Mutating a minibinder against co-chaperonin GroES

The target is the co-chaperonin GroES: MSLRPLHDRVIVKRIESETTTASGIVIPDNAAEKPDQGVVLAVGPGKKNDKGELSVLSVKVGDRVLFGKYSGQTVKVNGDELLVMKEDDLFAVVEK

The starting minibinder is: SKAELERRAEELIAEARRRGFAENPRISALMMAYRIGRKHGLMTEGNLRQVIAFLEEAIRELSQ

Structure prediction before any mutation:
């Protein structure tokens, strides 16, 4: 089975996430509220605007992204769990 | 043309490994994206071009 993301969809592989905030402070509550992290495996071609021009996605293949724990749909492909997400489901790209 | 892009991506990955860049976070993420993406048929020409461009950029930056 193979996947090709459509429109503004992205395929993400979930990875282990760090629990640090942007300021470096560890949140003392349980891990259930922490965002997940993943690597973008594939990006869709984007959405066409009213002129038929593609609106390119803000994320690129290879980006590390943060997203909500229950965002997107999990798909099991050839023994790997992948996430099919919308661009809007992503919170941020991790810089370094 | 897709086969050419795949060959180029693999060449860059091999170069990054030979030069010891495989542990760099950007290189590691791009290698994962290529490996898993190719395994599952996710590598369109457009996505392959992005992988290649970013590998070239990352290798260039690490080589300075």
């Amino acid at each position: 089975m193979s996947l090709r993301p459509l429109h503004d969809r992205v395929i993400v592989k979930r990875i282990e996430s760090e629990t640090t905030t942007a300021s470096g402070i560890v949140i003392p509550d349980n891990a259930a509220e922490k965002p997940d992290q993943g690597v973008v495996l594939a990006v869709g071609p984007g959405k066409k605007n009213d002129k038929g021009e593609l609106s390119v996605l803000s994320v690129k293949v290879g980006d590390r992204v943060l997203f909500g724990k229950y965002s997107g749909q999990t798909v099991k492909v050839n023994g790997d769990e992948l996430l099919v997400m919308k661009e809007d489901d992503l919170f941020a790209v991790v810089e370094k | 043309s897709k086969a050419e892009l795949e060959r180029r991506a693999e060449e860059l990955i091999a170069e990054a490994r030979r030069r010891g860049f495989a542990e760099n976070p950007r290189i590691s993420a791009l290698m994962m994206a290529y490996r898993i993406g190719r395994k599952h048929g996710l590598m369109t020409e457009g996505n392959l071009r992005q992988v290649i461009a970013f590998l070239e950029e990352a290798i260039r930056e690490l080589s300075q």

Every structure and binding effect described here is computed, and none is measured.

The first variant changes binder Ala29 to Asp, and its predicted binding outperforms the starting design. On helix 2, the alanine only rests against target Val39. Aspartate keeps that contact and adds salt bridges to target Arg64 and Lys96, so the gain probably comes from placing a negative charge beside this basic patch. Asp29 is carried forward into the baseline, the best design so far.

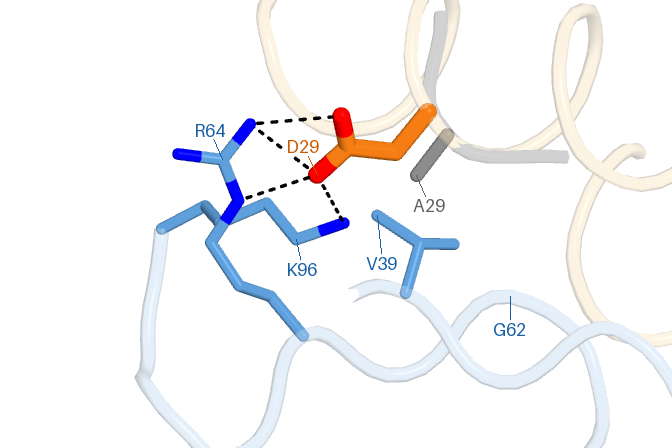
Binder Ala29 to Asp near target Val39, Arg64 and Lys96, with the old side chain gray, the new one orange and target residues blue. Throughout, dashed lines are the polar contacts of just the one model drawn; the discussion ignores those that don't recur across predictions.

Binder Arg26 to Tyr, also on helix 2, weakens the predicted interaction. Either side chain lies against target Lys96, so the local contacts do not explain the loss. Farther away, several contacts shift, and binder Lys39 loses its hydrogen bond to the backbone of target Asn78. Arg26 stays.

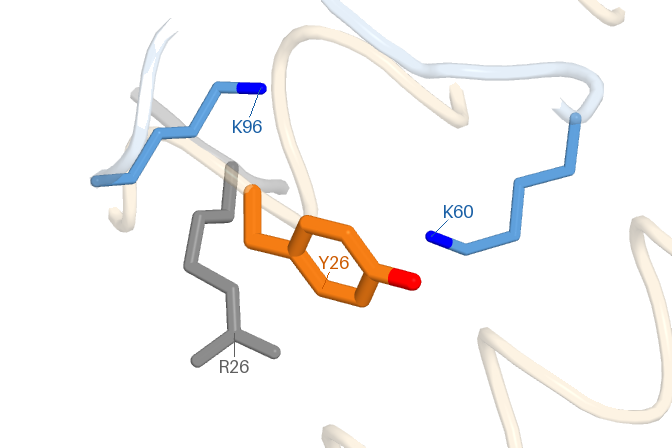
Binder Arg26 to Tyr, with target Lys60 and Lys96.

With binder Arg26 to Asp and Asp29 to Trp together, predicted binding is impaired. Position 26 still touches target Lys96. Trp29 leans on target Ile15 and Arg64 but gives up the salt bridges and the contact with target Val39. The lost charge pairing is a plausible cause, although the mutations are not tested separately. Neither is kept.

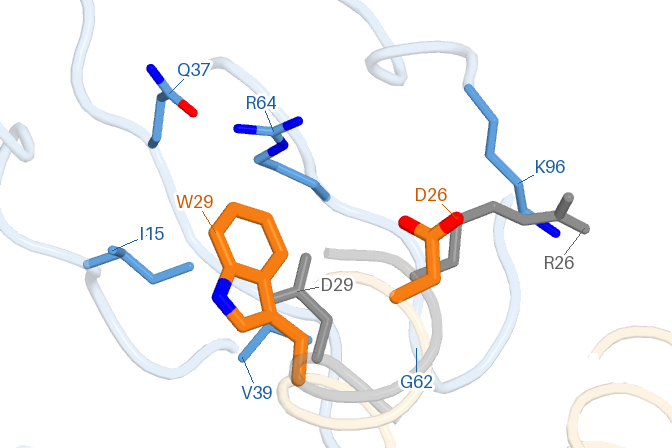
Binder Asp29 to Trp and Arg26 to Asp, with target Ile15, Val39, Arg64 and Lys96.

The model says binder Ala33 to Phe with His40 to Tyr greatly weakens the interface. In the baseline, these helix 2 residues meet different patches: Ala33 touches target Leu41, while His40 hydrogen-bonds to target Asn78 and Asp80. The variant cannot be placed reliably on the target, so there are no new contacts to read. Either larger ring might crowd the interface, and both are dropped.

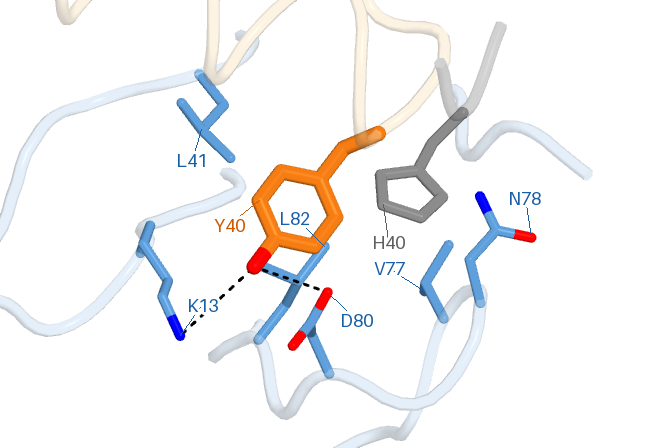
Binder His40 to Tyr, with target Val77, Asn78, Asp80 and Leu82.

The binder Gln50 to Phe variant underperforms the baseline in predicted binding. From helix 3, glutamine lies against target Lys60 and Val61 and hydrogen-bonds to the Val61 backbone. Phenylalanine reaches the same residues without that bond, and binder Phe54 loses touch with target Gly62. The bulky ring may fit poorly against this target loop. Gln50 stays.

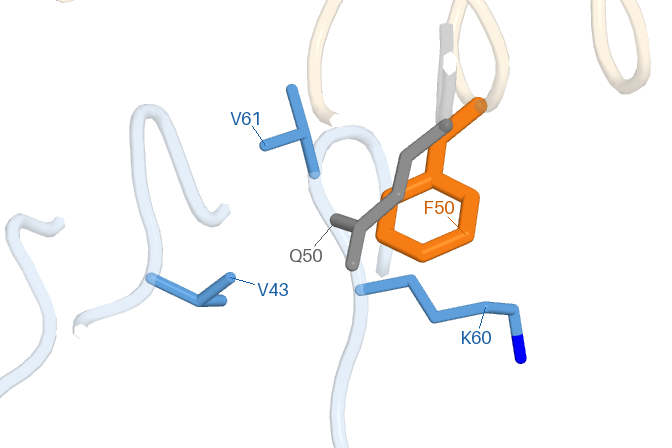
Binder Gln50 to Phe, with target Val43, Lys60 and Val61.

The thing to know about binder Asn47 to Tyr is that it sharply weakens the predicted interaction. The asparagine, on helix 3, sits against target Ala42 and Val61. With tyrosine, the model finds no trustworthy arrangement of the complex. One reading is that the current baseline lacks room for a large, rigid ring here. The mutation is dropped.

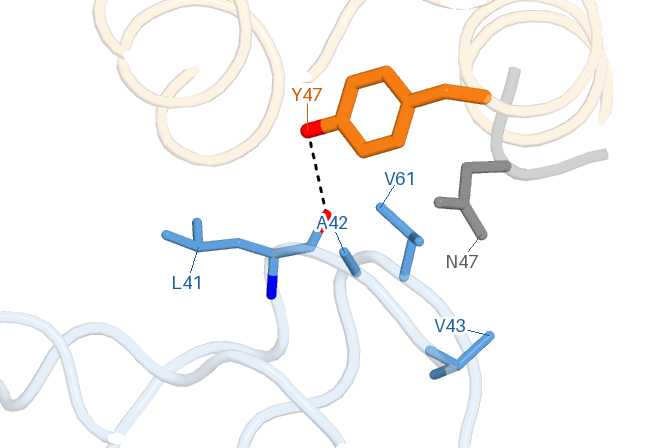
Binder Asn47 to Tyr, with target Leu41, Ala42, Val43 and Val61.

Binding-wise, the binder Asn47 to Phe variant is predicted to be severely impaired, and its placement is again uncertain. Phenylalanine lacks the hydroxyl of tyrosine, which suggests that the ring itself is the difficulty in these surroundings. The baseline keeps Asn47.

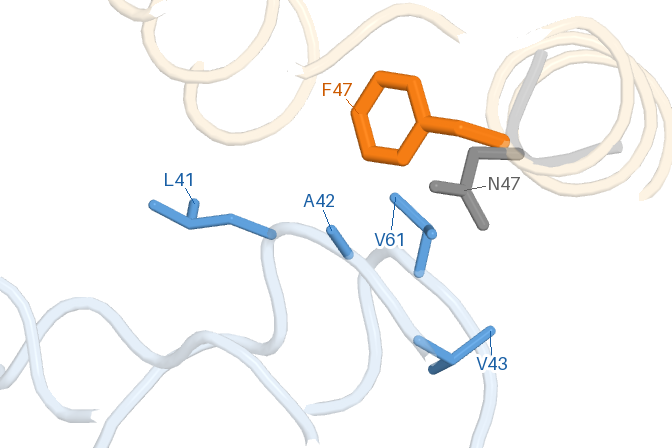
Binder Asn47 to Phe laid onto the earlier design's pose, with target Leu41, Ala42, Val43 and Val61.

The model says binder Asp29 to Glu weakens the interface. Glutamate retains the contact with target Val39 and the salt bridge to target Arg64, but misses target Lys96. The charge is the same, so the extra methylene probably puts the carboxylate in a less useful place. Asp29 stays.

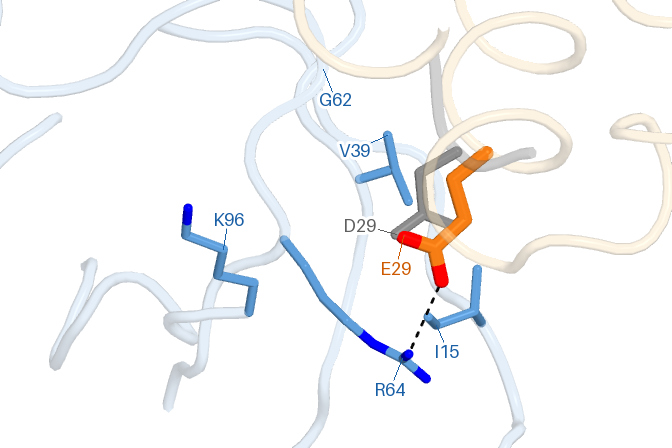
Binder Asp29 to Glu, with target Val39, Arg64 and Lys96.

The binder Ile36 to Leu variant parallels the baseline in predicted binding. Both isomers reach from helix 2 to target Lys13 and Leu41, and this spot seems to accept either branching pattern. Binder Phe54 slips away from target Gly62 at no evident cost. With nothing gained, Ile36 stays.

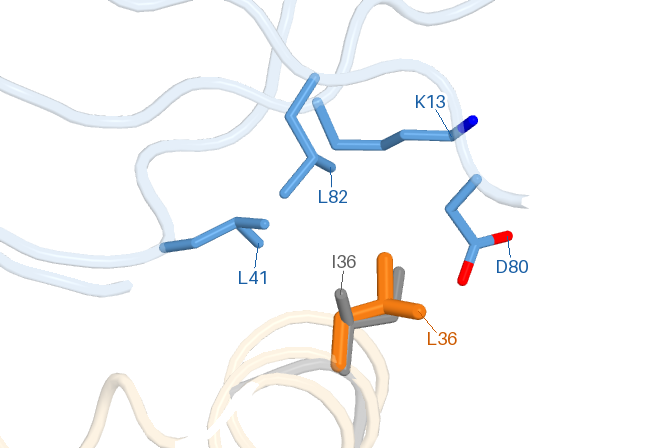
Binder Ile36 to Leu, with target Lys13, Leu41, Asp80 and Leu82.

Binder His40 to Asn strengthens the predicted interaction. Asparagine keeps the hydrogen bonds to target Asn78 and Asp80 and the contact with target Val77, while shedding the ring's other packing, including that against target Leu82. Its backbone hydrogen-bonds to that of target Leu3, and binder Lys39 settles against target Asp80. A compact amide may satisfy the same polar partners while letting the end of helix 2 sit more comfortably. Asn40 joins the baseline.

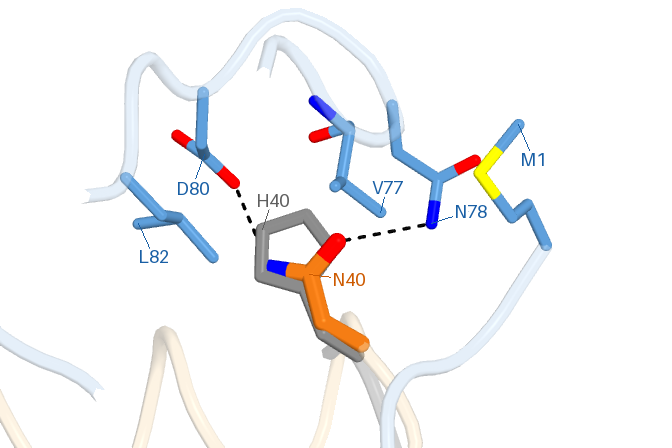
Binder His40 to Asn, with target Val77, Asn78, Asp80 and Leu82.

With binder Gln50 to Val, predicted binding is essentially unchanged. Valine still touches target Val61 but loses the backbone hydrogen bond and the contact with target Lys60. Among other shifts, binder Phe54 picks up Lys60 and binder Arg26 bonds to the backbone of target Gly62, which may compensate. The glutamine's hydrogen bond thus looks dispensable, pointing to bulk as the likelier problem with Phe50. Gln50 stays.

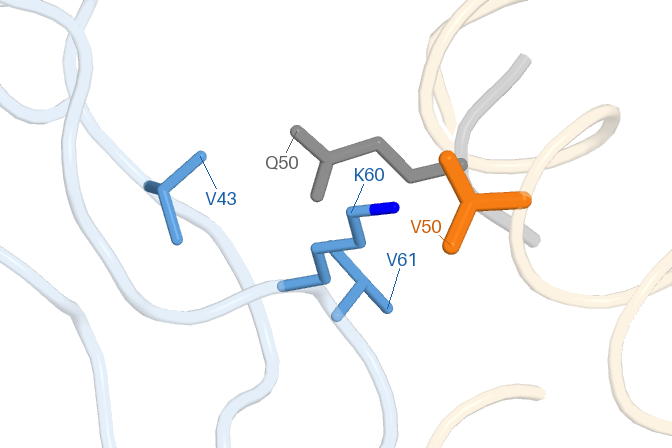
Binder Gln50 to Val, with target Val43, Lys60 and Val61.

The model says binder Phe54 to Leu leaves the interface about as strong as before. This helix 3 position trades target Gly62 for target Lys60, while binder Leu30 takes up the contact with Gly62. The loop stays covered, which may be why the ring is not missed. The baseline keeps Phe54.

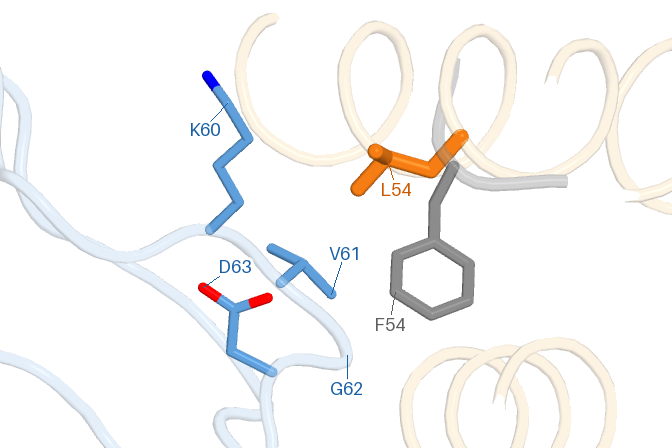
Binder Phe54 to Leu, with target Lys60, Val61, Gly62 and Asp63.

The variant combining binder Pro25 to Arg and Val51 to Ala outperforms the baseline in predicted binding. Proline, early in helix 2, has no lasting contact with the target. Arginine hydrogen-bonds to the backbone of target Lys96 and lies against target Arg64, despite their like charges. On helix 3, Val51 rests on target Val61, which the smaller alanine only grazes. The gain could come from the new reach at 25, the extra room at 51, or both. Both mutations join the baseline.

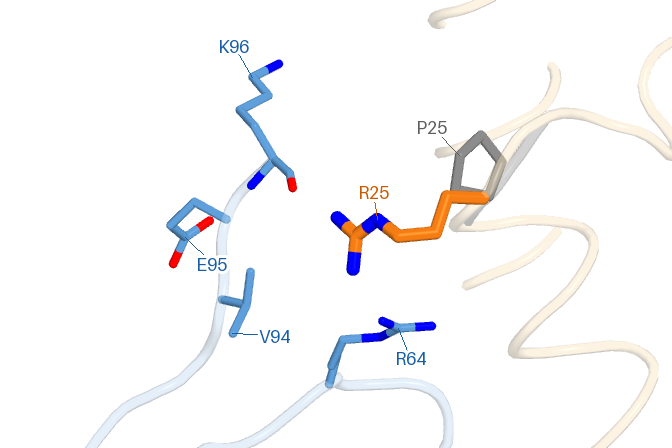
Binder Pro25 to Arg, with target Arg64, Val94, Glu95 and Lys96.

The thing to know about binder Phe54 to Tyr is that it leaves the predicted strength of the interaction much the same. Tyrosine keeps the contact with target Gly62, extends to target Lys60 and Asp63, and hydrogen-bonds to Asp63. That bond may do little more than replace ones both partners would make with water. Phe54 stays.

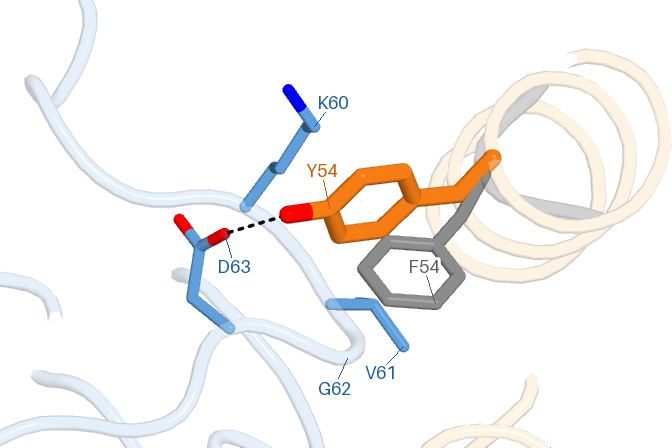
Binder Phe54 to Tyr, with target Lys60, Gly62 and Asp63.

Binding-wise, the binder Ala33 to Asp variant is predicted to be heavily impaired. Aspartate keeps the contact with target Leu41 and forms a salt bridge to target Lys13, but binder Arg25 and Asp29 lose their packing against target Arg64 and Val39, respectively. Stripping water from a carboxylate beside a hydrophobic residue probably costs more than the salt bridge returns. Ala33 stays.

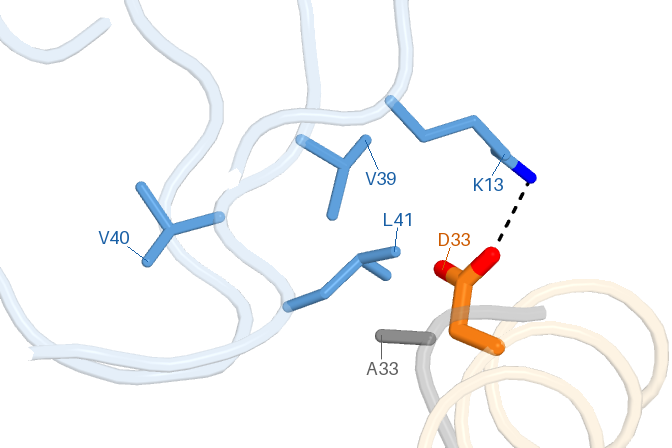
Binder Ala33 to Asp, with target Lys13, Val39, Val40 and Leu41.

Binder Asn47 to Phe comes up again on the current baseline, and the model says it leaves the strength of the interface about the same. The ring lies against target Leu41 and Val61, giving up the asparagine's contact with target Ala42 and its hydrogen bond to the backbone of target Val43. The same mutation was very damaging before the binder acquired Asn40, Arg25 and Ala51. Position 51 is one helical turn away, so its smaller side chain may make room, though no variant isolates this. Phe47 is not kept.

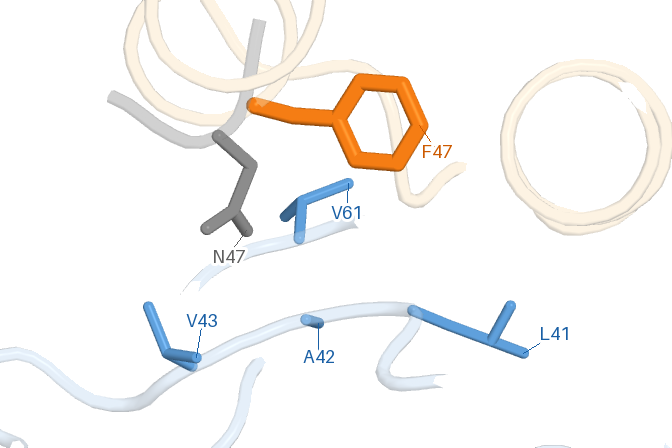
Binder Asn47 to Phe, with target Leu41, Ala42, Val43 and Val61.

The binder Asn47 to Met variant outperforms the baseline in predicted binding. Methionine keeps the contacts with target Ala42 and Val61 and replaces the hydrogen bond to target Val43 with packing against that residue. Elsewhere, binder Ala33 loses touch with target Leu41. A flexible, nonpolar chain can plausibly follow this hydrophobic surface more closely than a short amide or a rigid ring. Met47 joins the baseline.

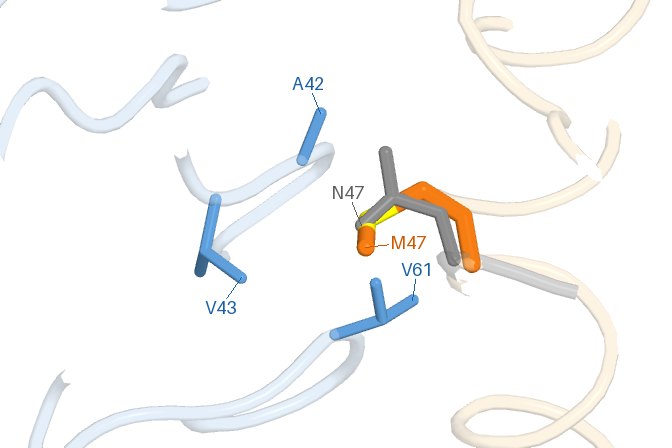
Binder Asn47 to Met, with target Ala42, Val43 and Val61.

The best design overall carries Pro25 to Arg, Ala29 to Asp, His40 to Asn, Asn47 to Met and Val51 to Ala. It is predicted to bind far better than the start, and its interface is modelled with confidence.

Its sequence is: SKAELERRAEELIAEARRRGFAENRRISDLMMAYRIGRKNGLMTEGMLRQAIAFLEEAIRELSQ

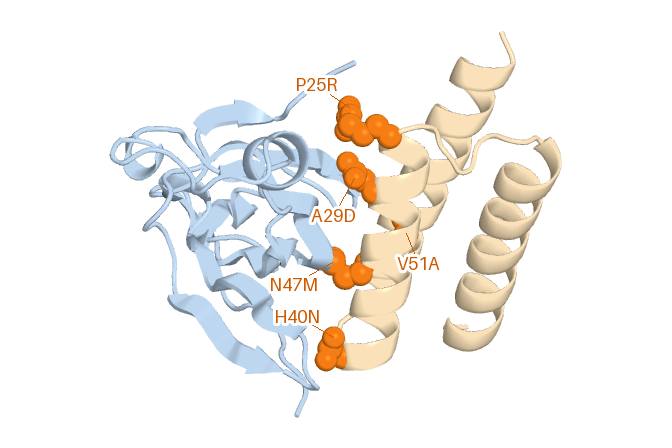
The whole final complex, with the target pale blue, the binder pale orange and the side chains that differ from the start as orange spheres.

Against GroES, the predictions favor a nonpolar center with polar contacts on either side. Binder Met32, Ile36, Leu42 and Met47 cover the target strand residues Val39, Leu41, Ala42 and Val43. Leucine serves as well as isoleucine at 36, and flexible methionine is the best residue tried at 47. On one side, binder position 29 favors a short acid facing target Arg64. On the other, position 40 favors a compact hydrogen-bonding side chain for target Asn78 and Asp80, with binder Lys39 also pairing with Asp80. Binder Arg25 and Ala51 are supported only as a pair. Along the target loop around Val61, the binder is more tolerant, accepting valine at 50 and leucine or tyrosine at 54 without gain.

The predictions argue against an acid at binder position 33, a longer acid at 29, tyrosine at 26 and phenylalanine at 50. Aromatic rings at 47 are at best neutral and can be very costly, depending on the rest of the binder. An added salt bridge or hydrogen bond is not enough by itself, and the favored side chains appear to be those whose size and polarity also suit the surface beneath them.